# Redesigning a nanobody against a DUF4279 protein

The target is a DUF4279 domain-containing protein from Neisseriaceae.

Target sequence: METTNLNECHLYFALTGNGFDPDKISTTLSTKATKIVREGSRIPGKIPVCSSWKYGTPLLRNGDVFRLGEIAEELIIPLLPLQEKITELIKIHNLSAIFMVVLTISTDEQDSTPALCFSPAVIEFCHSVGASIELDLYRS

Starting nanobody, numbered sequentially along the chain: EVQLVESGGGLVQAGGSLGLSCSASGLDISYYSMGWYRQAPGKQREFVARIAPLGRTDYADTVKGRFTISRDNAKNTVYLQMNSLKPEDTAVYYCSSDSLLLKNYWGQGTLVTVSS

Computed backbone of the complex, before any changes:
């Protein structure tokens, strides 16, 4: 059992912006968000600065983190048929689309470092909806 | 009730080839990473190959270059083409769904015997 040096990740697709109702995204896409963030919900007028509708994985650990490319494919499968609706929502509500990888890597010298590799299909989905691919990288 | 049914196992000479298939029912494989594992007598089950929903593949080092995994989502079937077979490839081969996000299932296995 290791709790101090471990690989972890979660991935999510997010639509972010101001002055929109994230629940409307869920209704329009017939898809439940895995997390909704509402602007000003922690500190009114300050934090968070945007609302977000997020569709993501649970937290994945250890050996599963080495399958990041497969995780990315599995995540976008339900979103592929929604591509036109997502693009329309972005335009109507002036949203930004983000494909986020949150990755914590082990600092144990005996642990391998996970590779990051996205298939052409994942890249094409992100391009088609205008999503940036972003990485938040941490050391454990 | 989900069922994964392997077929194509049998006896083959070293250096030969054999194709396995895995037919799924009750499960739409288009949503799943699908995999092959094997277990030789007295050994732990080991990873052989995996194919993601959009075609990304991964292989155990011991089979790279010799084995090819593929999928036909329209037939709800996964394949394992095994070339240049060696006696150490002798095992029961299991098909599985291998998703990190969804519930997974196993087949009952098909025996492959490679004689020297």
């Amino acid at each position: 059992m290791e709790t101090t040096n471990l690989n972890e990740c979660h991935l999510y697709f997010a639509l972010t912006g101001n002055g929109f109702d994230p629940d409307k995204i869920s209704t329009t896409l017939s898809t439940k968000a895995t997390k909704i963030v509402r602007e000003g919900s922690r500190i009114p007028g300050k934090i968070p600065v945007c609302s977000s509708w997020k569709y993501g994985t649970p937290l994945l650990r250890n050996g599963d983190v080495f399958r990041l490319g497969e995780i990315a494919e599995e995540l976008i499968i339900p979103l592929l048929p929604l591509q036109e609706k997502i693009t329309e929502l972005i335009k109507i509500h002036n949203l930004s689309a983000i494909f986020m990888v949150v990755l914590t890597i082990s600092t144990d010298e005996q642990d391998s470092t996970p590779a990051l590799c996205f298939s052409p299909a994942v890249i094409e989905f992100c391009h088609s909806v205008g999503a940036s691919i972003e990485l938040d990288l941490y050391r454990s | 009730e989900v069922q994964l049914v392997e077929s194509g196992g049998g006896l083959v000479q070293a250096g030969g080839s054999l194709g396995l298939s895995c037919s799924a029912s009750g499960l739409d494989i288009s949503y799943y990473s699908m995999g092959w594992y094997r277990q030789a007598p007295g050994k732990q089950r080991e990873f052989v190959a995996r194919i993601a929903p959009l075609g990304r593949t991964d292989y155990a080092d011991t089979v790279k270059g010799r084995f090819t995994i593929s999928r036909d989502n329209a037939k709800n079937t996964v394949y394992l083409q095994m070339n240049s077979l060696k006696p150490e490839d002798t095992a029961v081969y299991y098909c599985s769904s291998d998703s990190l996000l969804l519930k997974n299932y196993w087949g009952q296995g098909t025996l492959v015997t490679v004689s020297s």

None of these binders has been made or tested, and every structure and binding effect is a prediction.

Trial 1. With P53L in the binder's CDR2 loop, predicted binding drops relative to the starting design, our reference. P53 rests against target I77, whereas the leucine variant cannot be placed on the target with confidence. Proline restricts the backbone, so it may hold a loop shape that leucine does not. The change is discarded.

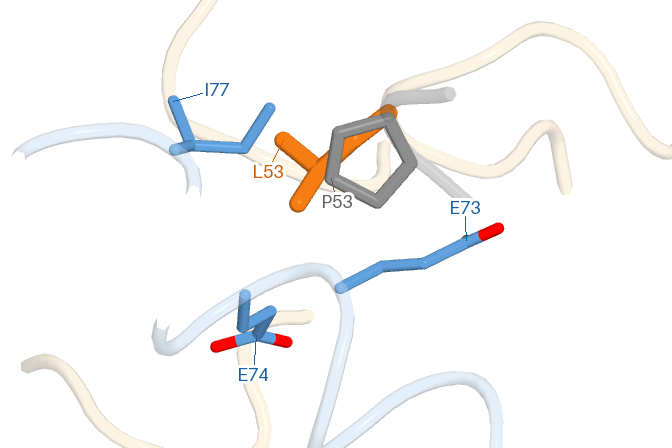
P53L beside target E73, E74 and I77, with the old side chain gray, the new one orange and target residues blue. These views use one predicted model apiece and draw its polar contacts as dashes; the text follows the consensus of the predictions, so the two can differ.

Trial 2. The CDR3 pair L100E and L101R is predicted to reduce affinity. L100 touches target D64, R67 and I71, and L101 touches target T57, E74 and L75. The variant has no reliable binding geometry. Charged side chains probably suit the greasy I71 and L75 poorly, though neither change can be blamed alone. The reference keeps both leucines.

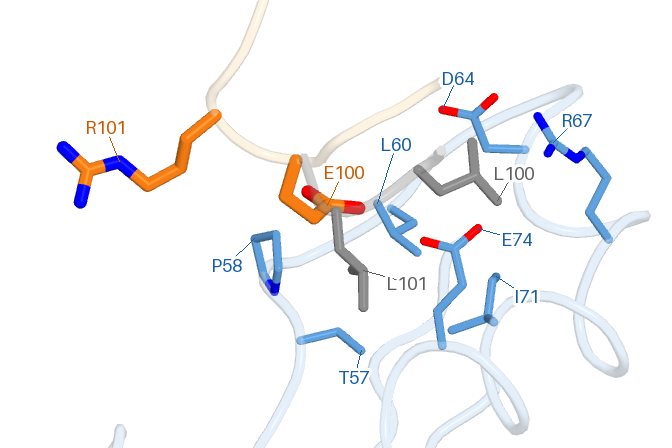
L100E and L101R laid onto the earlier pose, near target T57, L60, D64, R67, I71 and E74.

Trial 3. With R56F in CDR2 and S99G in CDR3, the binder is expected to bind worse. In the reference, R56 lies against target G69 and S99 hydrogen-bonds to target E74. Glycine removes a hydroxyl and may loosen the loop, but the variant's placement is too uncertain for contacts to explain the loss. Neither change is kept.

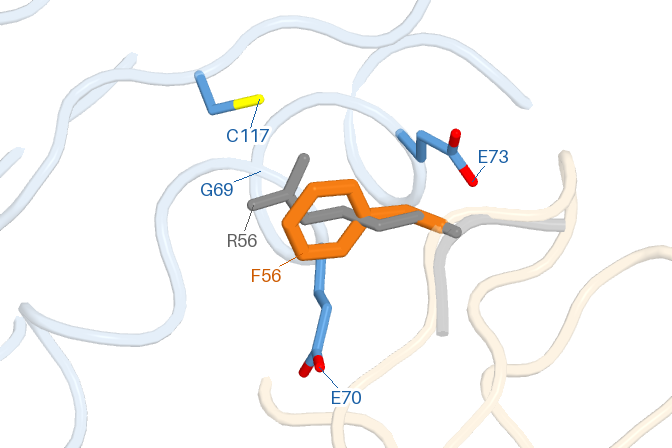
R56F with target G69, E70, E73 and C117.

Trial 4. Given Y31H in CDR1 and L54Y in CDR2, predicted binding rises. H31 keeps the tyrosine's contact with target I77. Y54 touches target E73 and I77 as leucine does, and adds contact with A121 and a backbone hydrogen bond to E73. Binder S33 gains a hydrogen bond to target E70, while binder D58 no longer sits close to that like charge. Broader packing and less repulsion may both contribute. The pair becomes the reference.

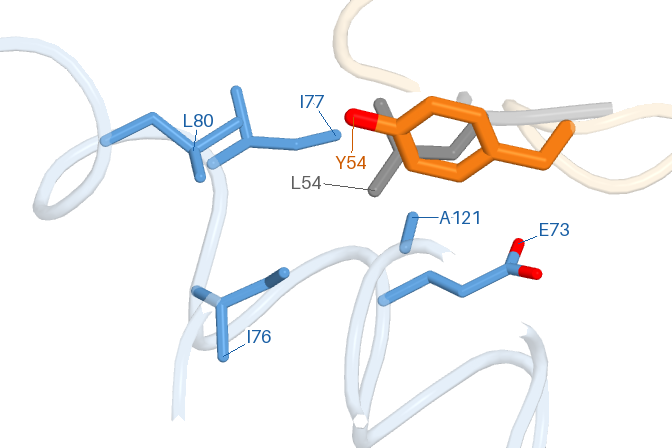
L54Y with target E73, I76, I77, L80 and A121.

Trial 5. L100V in CDR3 is an affinity-enhancing change in the prediction. Valine keeps leucine's contacts with target D64, R67 and I71 and makes a backbone hydrogen bond to E74. The binder shifts, so that its H31 reaches target E73 and L80 and its Y32 meets I77. In exchange, binder Y54 stops packing against E73 and A121, and binder D98 loses its salt bridge to R67. The shorter side chain may let CDR1 settle closer. V100 joins the reference.

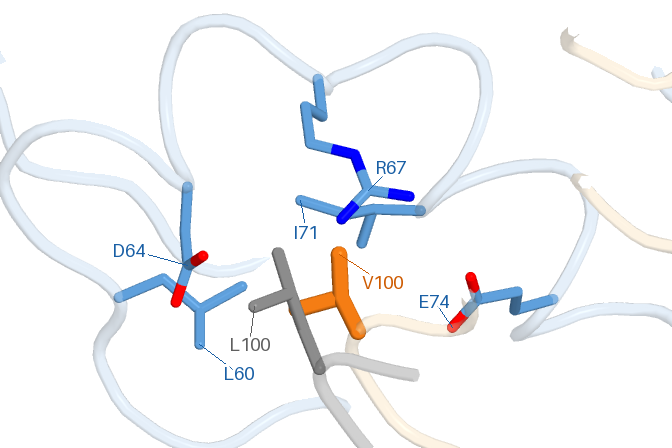
L100V with target L60, D64, R67, I71 and E74.

Trial 6. With R56K in CDR2 and D98E in CDR3, the binder is predicted to bind much worse. Position 56 only grazes the target before and after. D98 makes a backbone hydrogen bond to target R67, whereas E98 merely brushes R67 and E74. Binder Y54 also loses a hydrogen bond to the backbone of target E70, and binder L101 leaves target I71. Both changes preserve charge, which suggests that length and shape matter here. The reference stands.

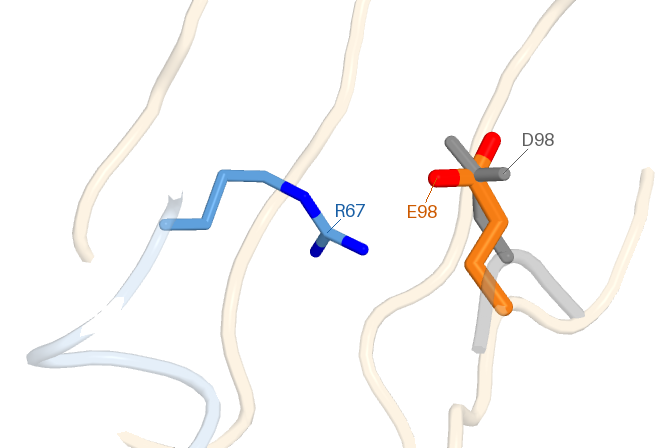
D98E near target R67, with the old binder laid onto the new pose.

Trial 7. Given S30L in CDR1 and L101F in CDR3, computed binding goes up. S30 scarcely reaches target E73, and L30 finds no consistent partner. F101 retains leucine's contacts with target T57, I71 and E74 and trades L60 for P58 and L75, while binder L102 gains a backbone hydrogen bond to E74. An aromatic ring filling this partly hydrophobic patch is the likelier explanation, although it is not tried alone. Both changes carry forward.

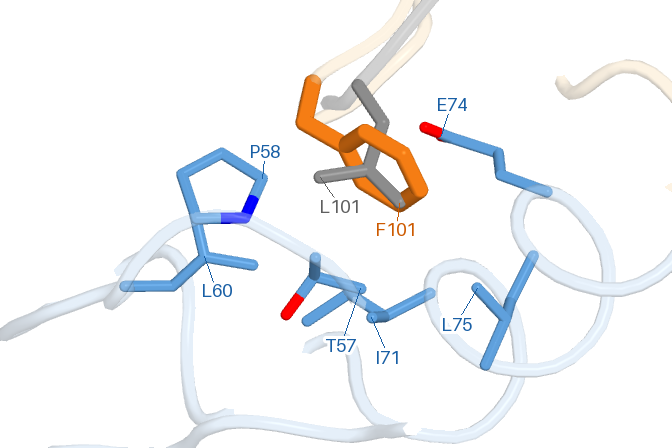
L101F with target T57, P58, L60, I71, E74 and L75.

Trial 8. The CDR2 pair Y54L and R56M is predicted to enhance affinity. In the reference, Y54 lies on target G69, E70 and S119, and R56 has no lasting contact. After a shift in pose, M56 takes over that surface and adds target C117, while L54 nestles among target E73, I76, I77, L80 and A121. Both form backbone hydrogen bonds to E73. Elsewhere, binder L30 reaches target I77 and binder S33 bonds to R67 and E74, though H31 and Y32 give up contacts. The gain plausibly comes from covering two patches with nonpolar side chains at once. This is the new reference.

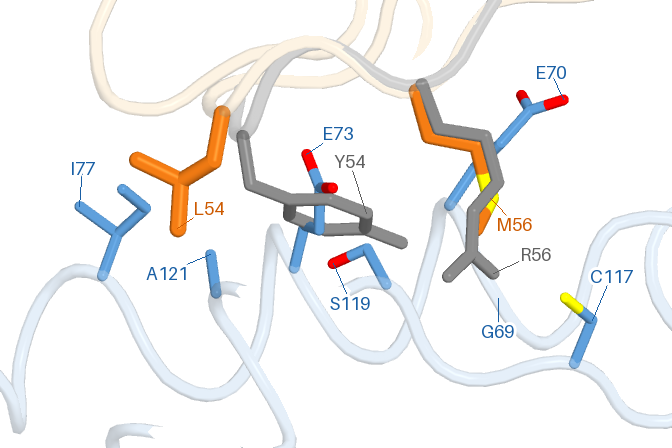
Y54L and R56M near target G69, E70, E73, I77, C117, S119 and A121, with the old binder laid onto the new pose.

Trial 9. With P53A and L54I in CDR2, predicted binding falls sharply. P53 touches target E73, E74 and I77, but alanine reaches only E73. The binder shifts, and I54 touches target S119 instead of the hydrophobic patch around I76, I77 and L80. Losing proline's rigidity, or adding isoleucine's branch near the backbone, could unseat the loop. The reference is unchanged.

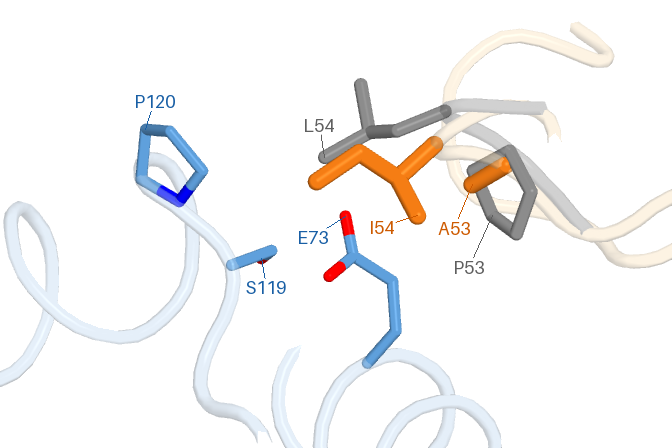
P53A and L54I near target E73, S119 and P120, with the old binder laid onto the new pose.

Trial 10. S99F in CDR3 is modelled as a strongly affinity-reducing change. Serine hardly touches target E74, while phenylalanine presses against both E74 and I77. However, the binder moves, its L30 and H31 lose I77, and its S33 loses the hydrogen bond to E74. The ring seems to win its own contacts by displacing those of CDR1. S99 stays.

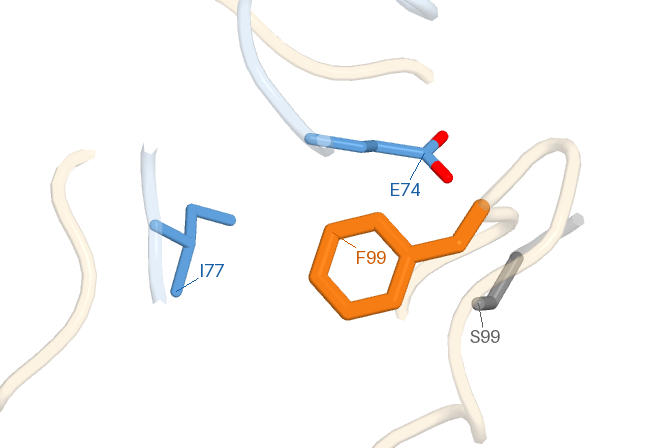
S99F with target E74 and I77.

Trial 11. With A52G and L54M in CDR2, the binder is expected to bind far worse. A52 fits against target E70 and E73, which glycine only skims, while M54 keeps all of leucine's partners. Binder R50 loses a salt bridge to target E70, and binder S33 a hydrogen bond to R67. The missing methyl group and a looser backbone are plausible causes, but methionine may share the blame. Both changes are dropped.

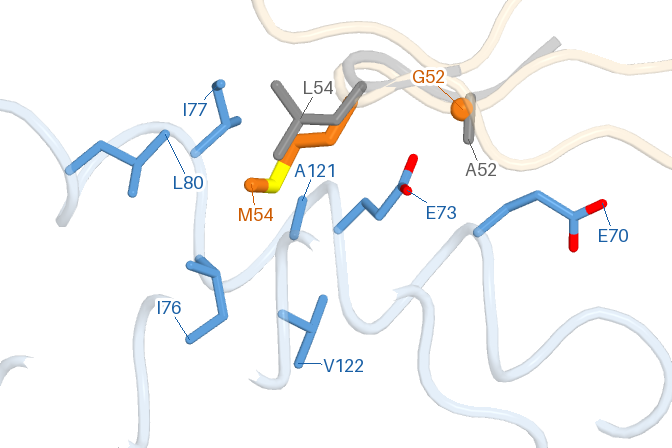
A52G and L54M with target E70, E73, I76, I77, L80 and A121.

Trial 12. Given P53L in CDR2 and F101T in CDR3, computed binding drops steeply. F101 covers target G56, T57, E74 and L75, whereas threonine rests on L60 and hydrogen-bonds to E74. In the shifted pose, L53 touches target E70 and E73 but lacks proline's contacts with E74 and I77. The new hydrogen bonds apparently cannot replace the lost packing. Since P53L is unfavorable alone in trial 1, threonine's share is uncertain. The reference holds.

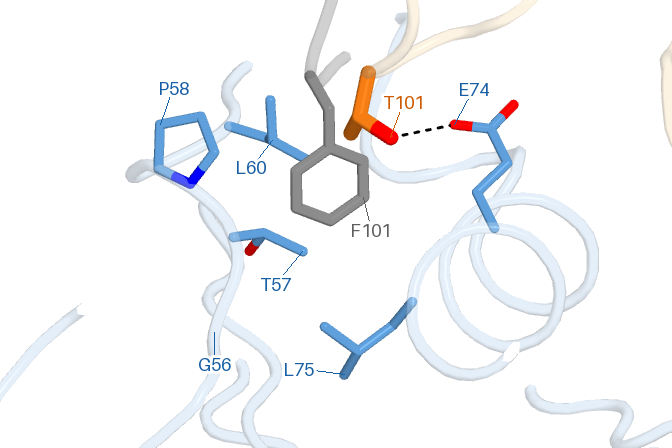
F101T with target G56, T57, P58, L60, E74 and L75.

Trial 13. Combining L30F in CDR1 with V100A in CDR3 is predicted to reduce affinity. Either residue at position 30 touches target I77. Alanine keeps valine's contact with target I71 and its backbone hydrogen bond to E74, but no longer reaches L60, and neighboring binder F101 loses target L75. Alanine may be too small for this spot, though an effect of F30 cannot be excluded. Neither change carries forward.

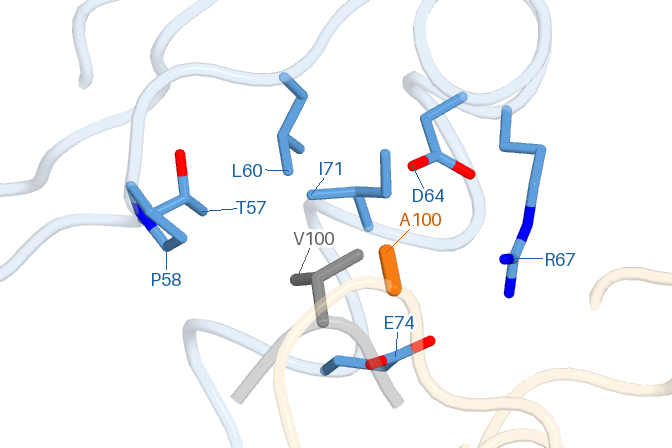
V100A with target residues including L60, D64, R67, I71 and E74.

Trial 14. With P53R and G55T in CDR2, the binder is modelled to bind much worse. R53 forms a salt bridge to target E74 and still touches I77, but loses proline's contact with E73. T55 keeps glycine's backbone hydrogen bond to target E73 and adds another. Meanwhile, binder L30 and H31 both come away from target I77. Polar gains, which must compete with water, may not repay the lost packing or a strained turn. The pair is set aside.

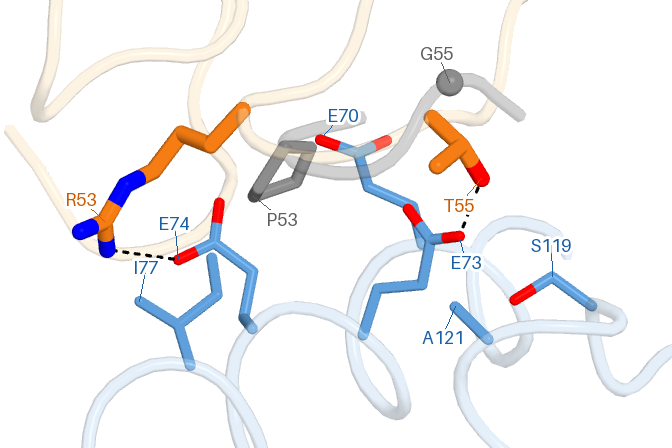
P53R and G55T with target E70, E73, E74, I77, S119 and A121.

Trial 15. Given L54M in CDR2 and S99G in CDR3, predicted binding falls a long way. The pose changes, and M54 lies on target C117 and S119, away from leucine's patch around I76, I77 and L80. Position 99 stays at the fringe of the interface, and binder S33 loses its hydrogen bonds to target R67 and E74. Both variants containing M54 fare poorly, hinting that leucine's shape matters, although each includes a second change. The reference remains.

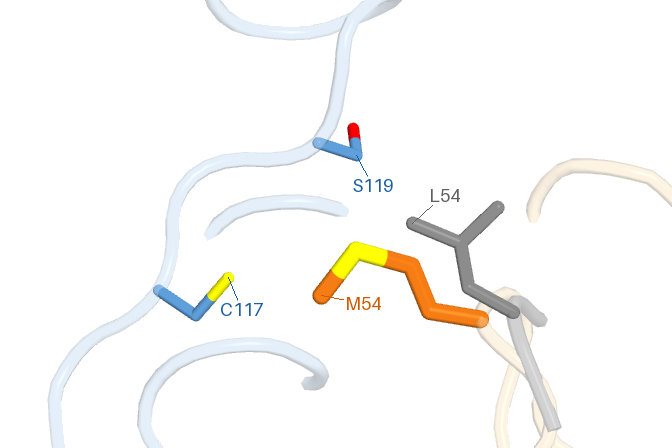
L54M near target C117 and S119, with the old binder laid onto the new pose.

Trial 16. A52R in CDR2 is predicted to reduce affinity greatly. Alanine sits against target E70 and E73, and the arginine variant yields no dependable pose. A positive charge might seem to suit those glutamates, but there is probably too little room for so long a side chain. A52 is retained.

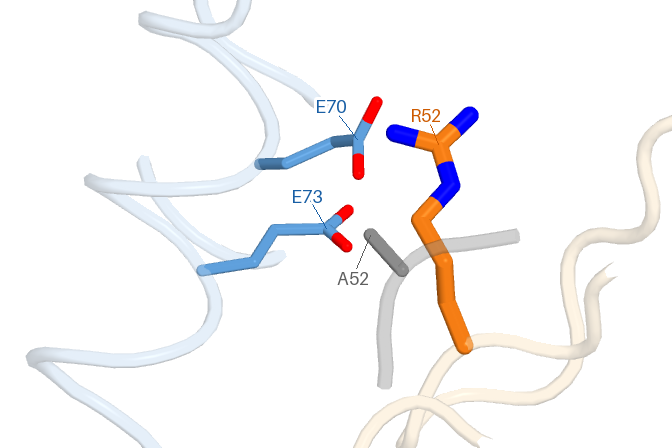
A52R with target E70 and E73.

The best design overall comes from trial 8. It has a confidently modelled interface and is predicted to bind far better than the start. It carries S30L, Y31H, R56M, L100V and L101F, with position 54 back at its original leucine.

Final sequence: EVQLVESGGGLVQAGGSLGLSCSASGLDILHYSMGWYRQAPGKQREFVARIAPLGMTDYADTVKGRFTISRDNAKNTVYLQMNSLKPEDTAVYYCSSDSVFLKNYWGQGTLVTVSS

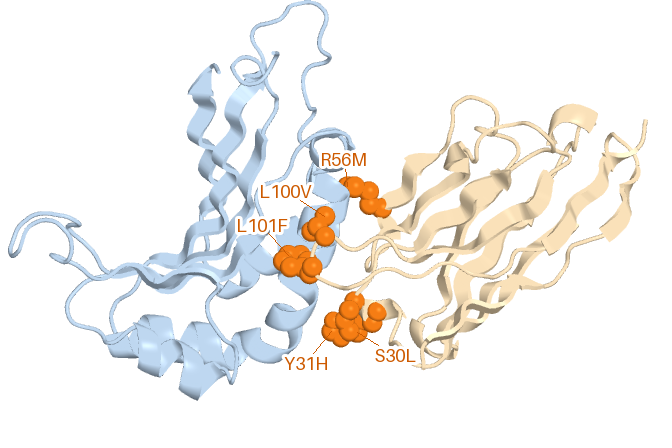
The whole final complex, with the target pale blue, the binder pale orange and side chains that differ from the start as orange spheres.

The predictions favor a binder that covers the nonpolar surfaces around target E73 and E74 while meeting those glutamates largely through backbone hydrogen bonds. In CDR2, that means a small alanine at 52, proline at 53 and glycine at 55, with leucine at 54 for target I76, I77, L80 and A121, and methionine at 56 for target G69, E70, C117 and S119. In CDR3, they favor a compact valine at 100 against target L60 and I71, and an aromatic ring at 101 against target T57 and L75. Binder L30 and H31 cover target I77, while binder S33, R50 and D98 provide polar links to target R67, E70 and E74. Many of these preferences rest on paired changes, so they are best read as a set.

The predictions disfavor bulk at binder positions 52 and 99, replacing the proline at 53, and putting charged or much smaller side chains at 100 and 101. Even conservative changes around 54 and 98 deserve caution. Against this target, a new salt bridge or hydrophobic contact has to be weighed against what the other loops lose to make room for it.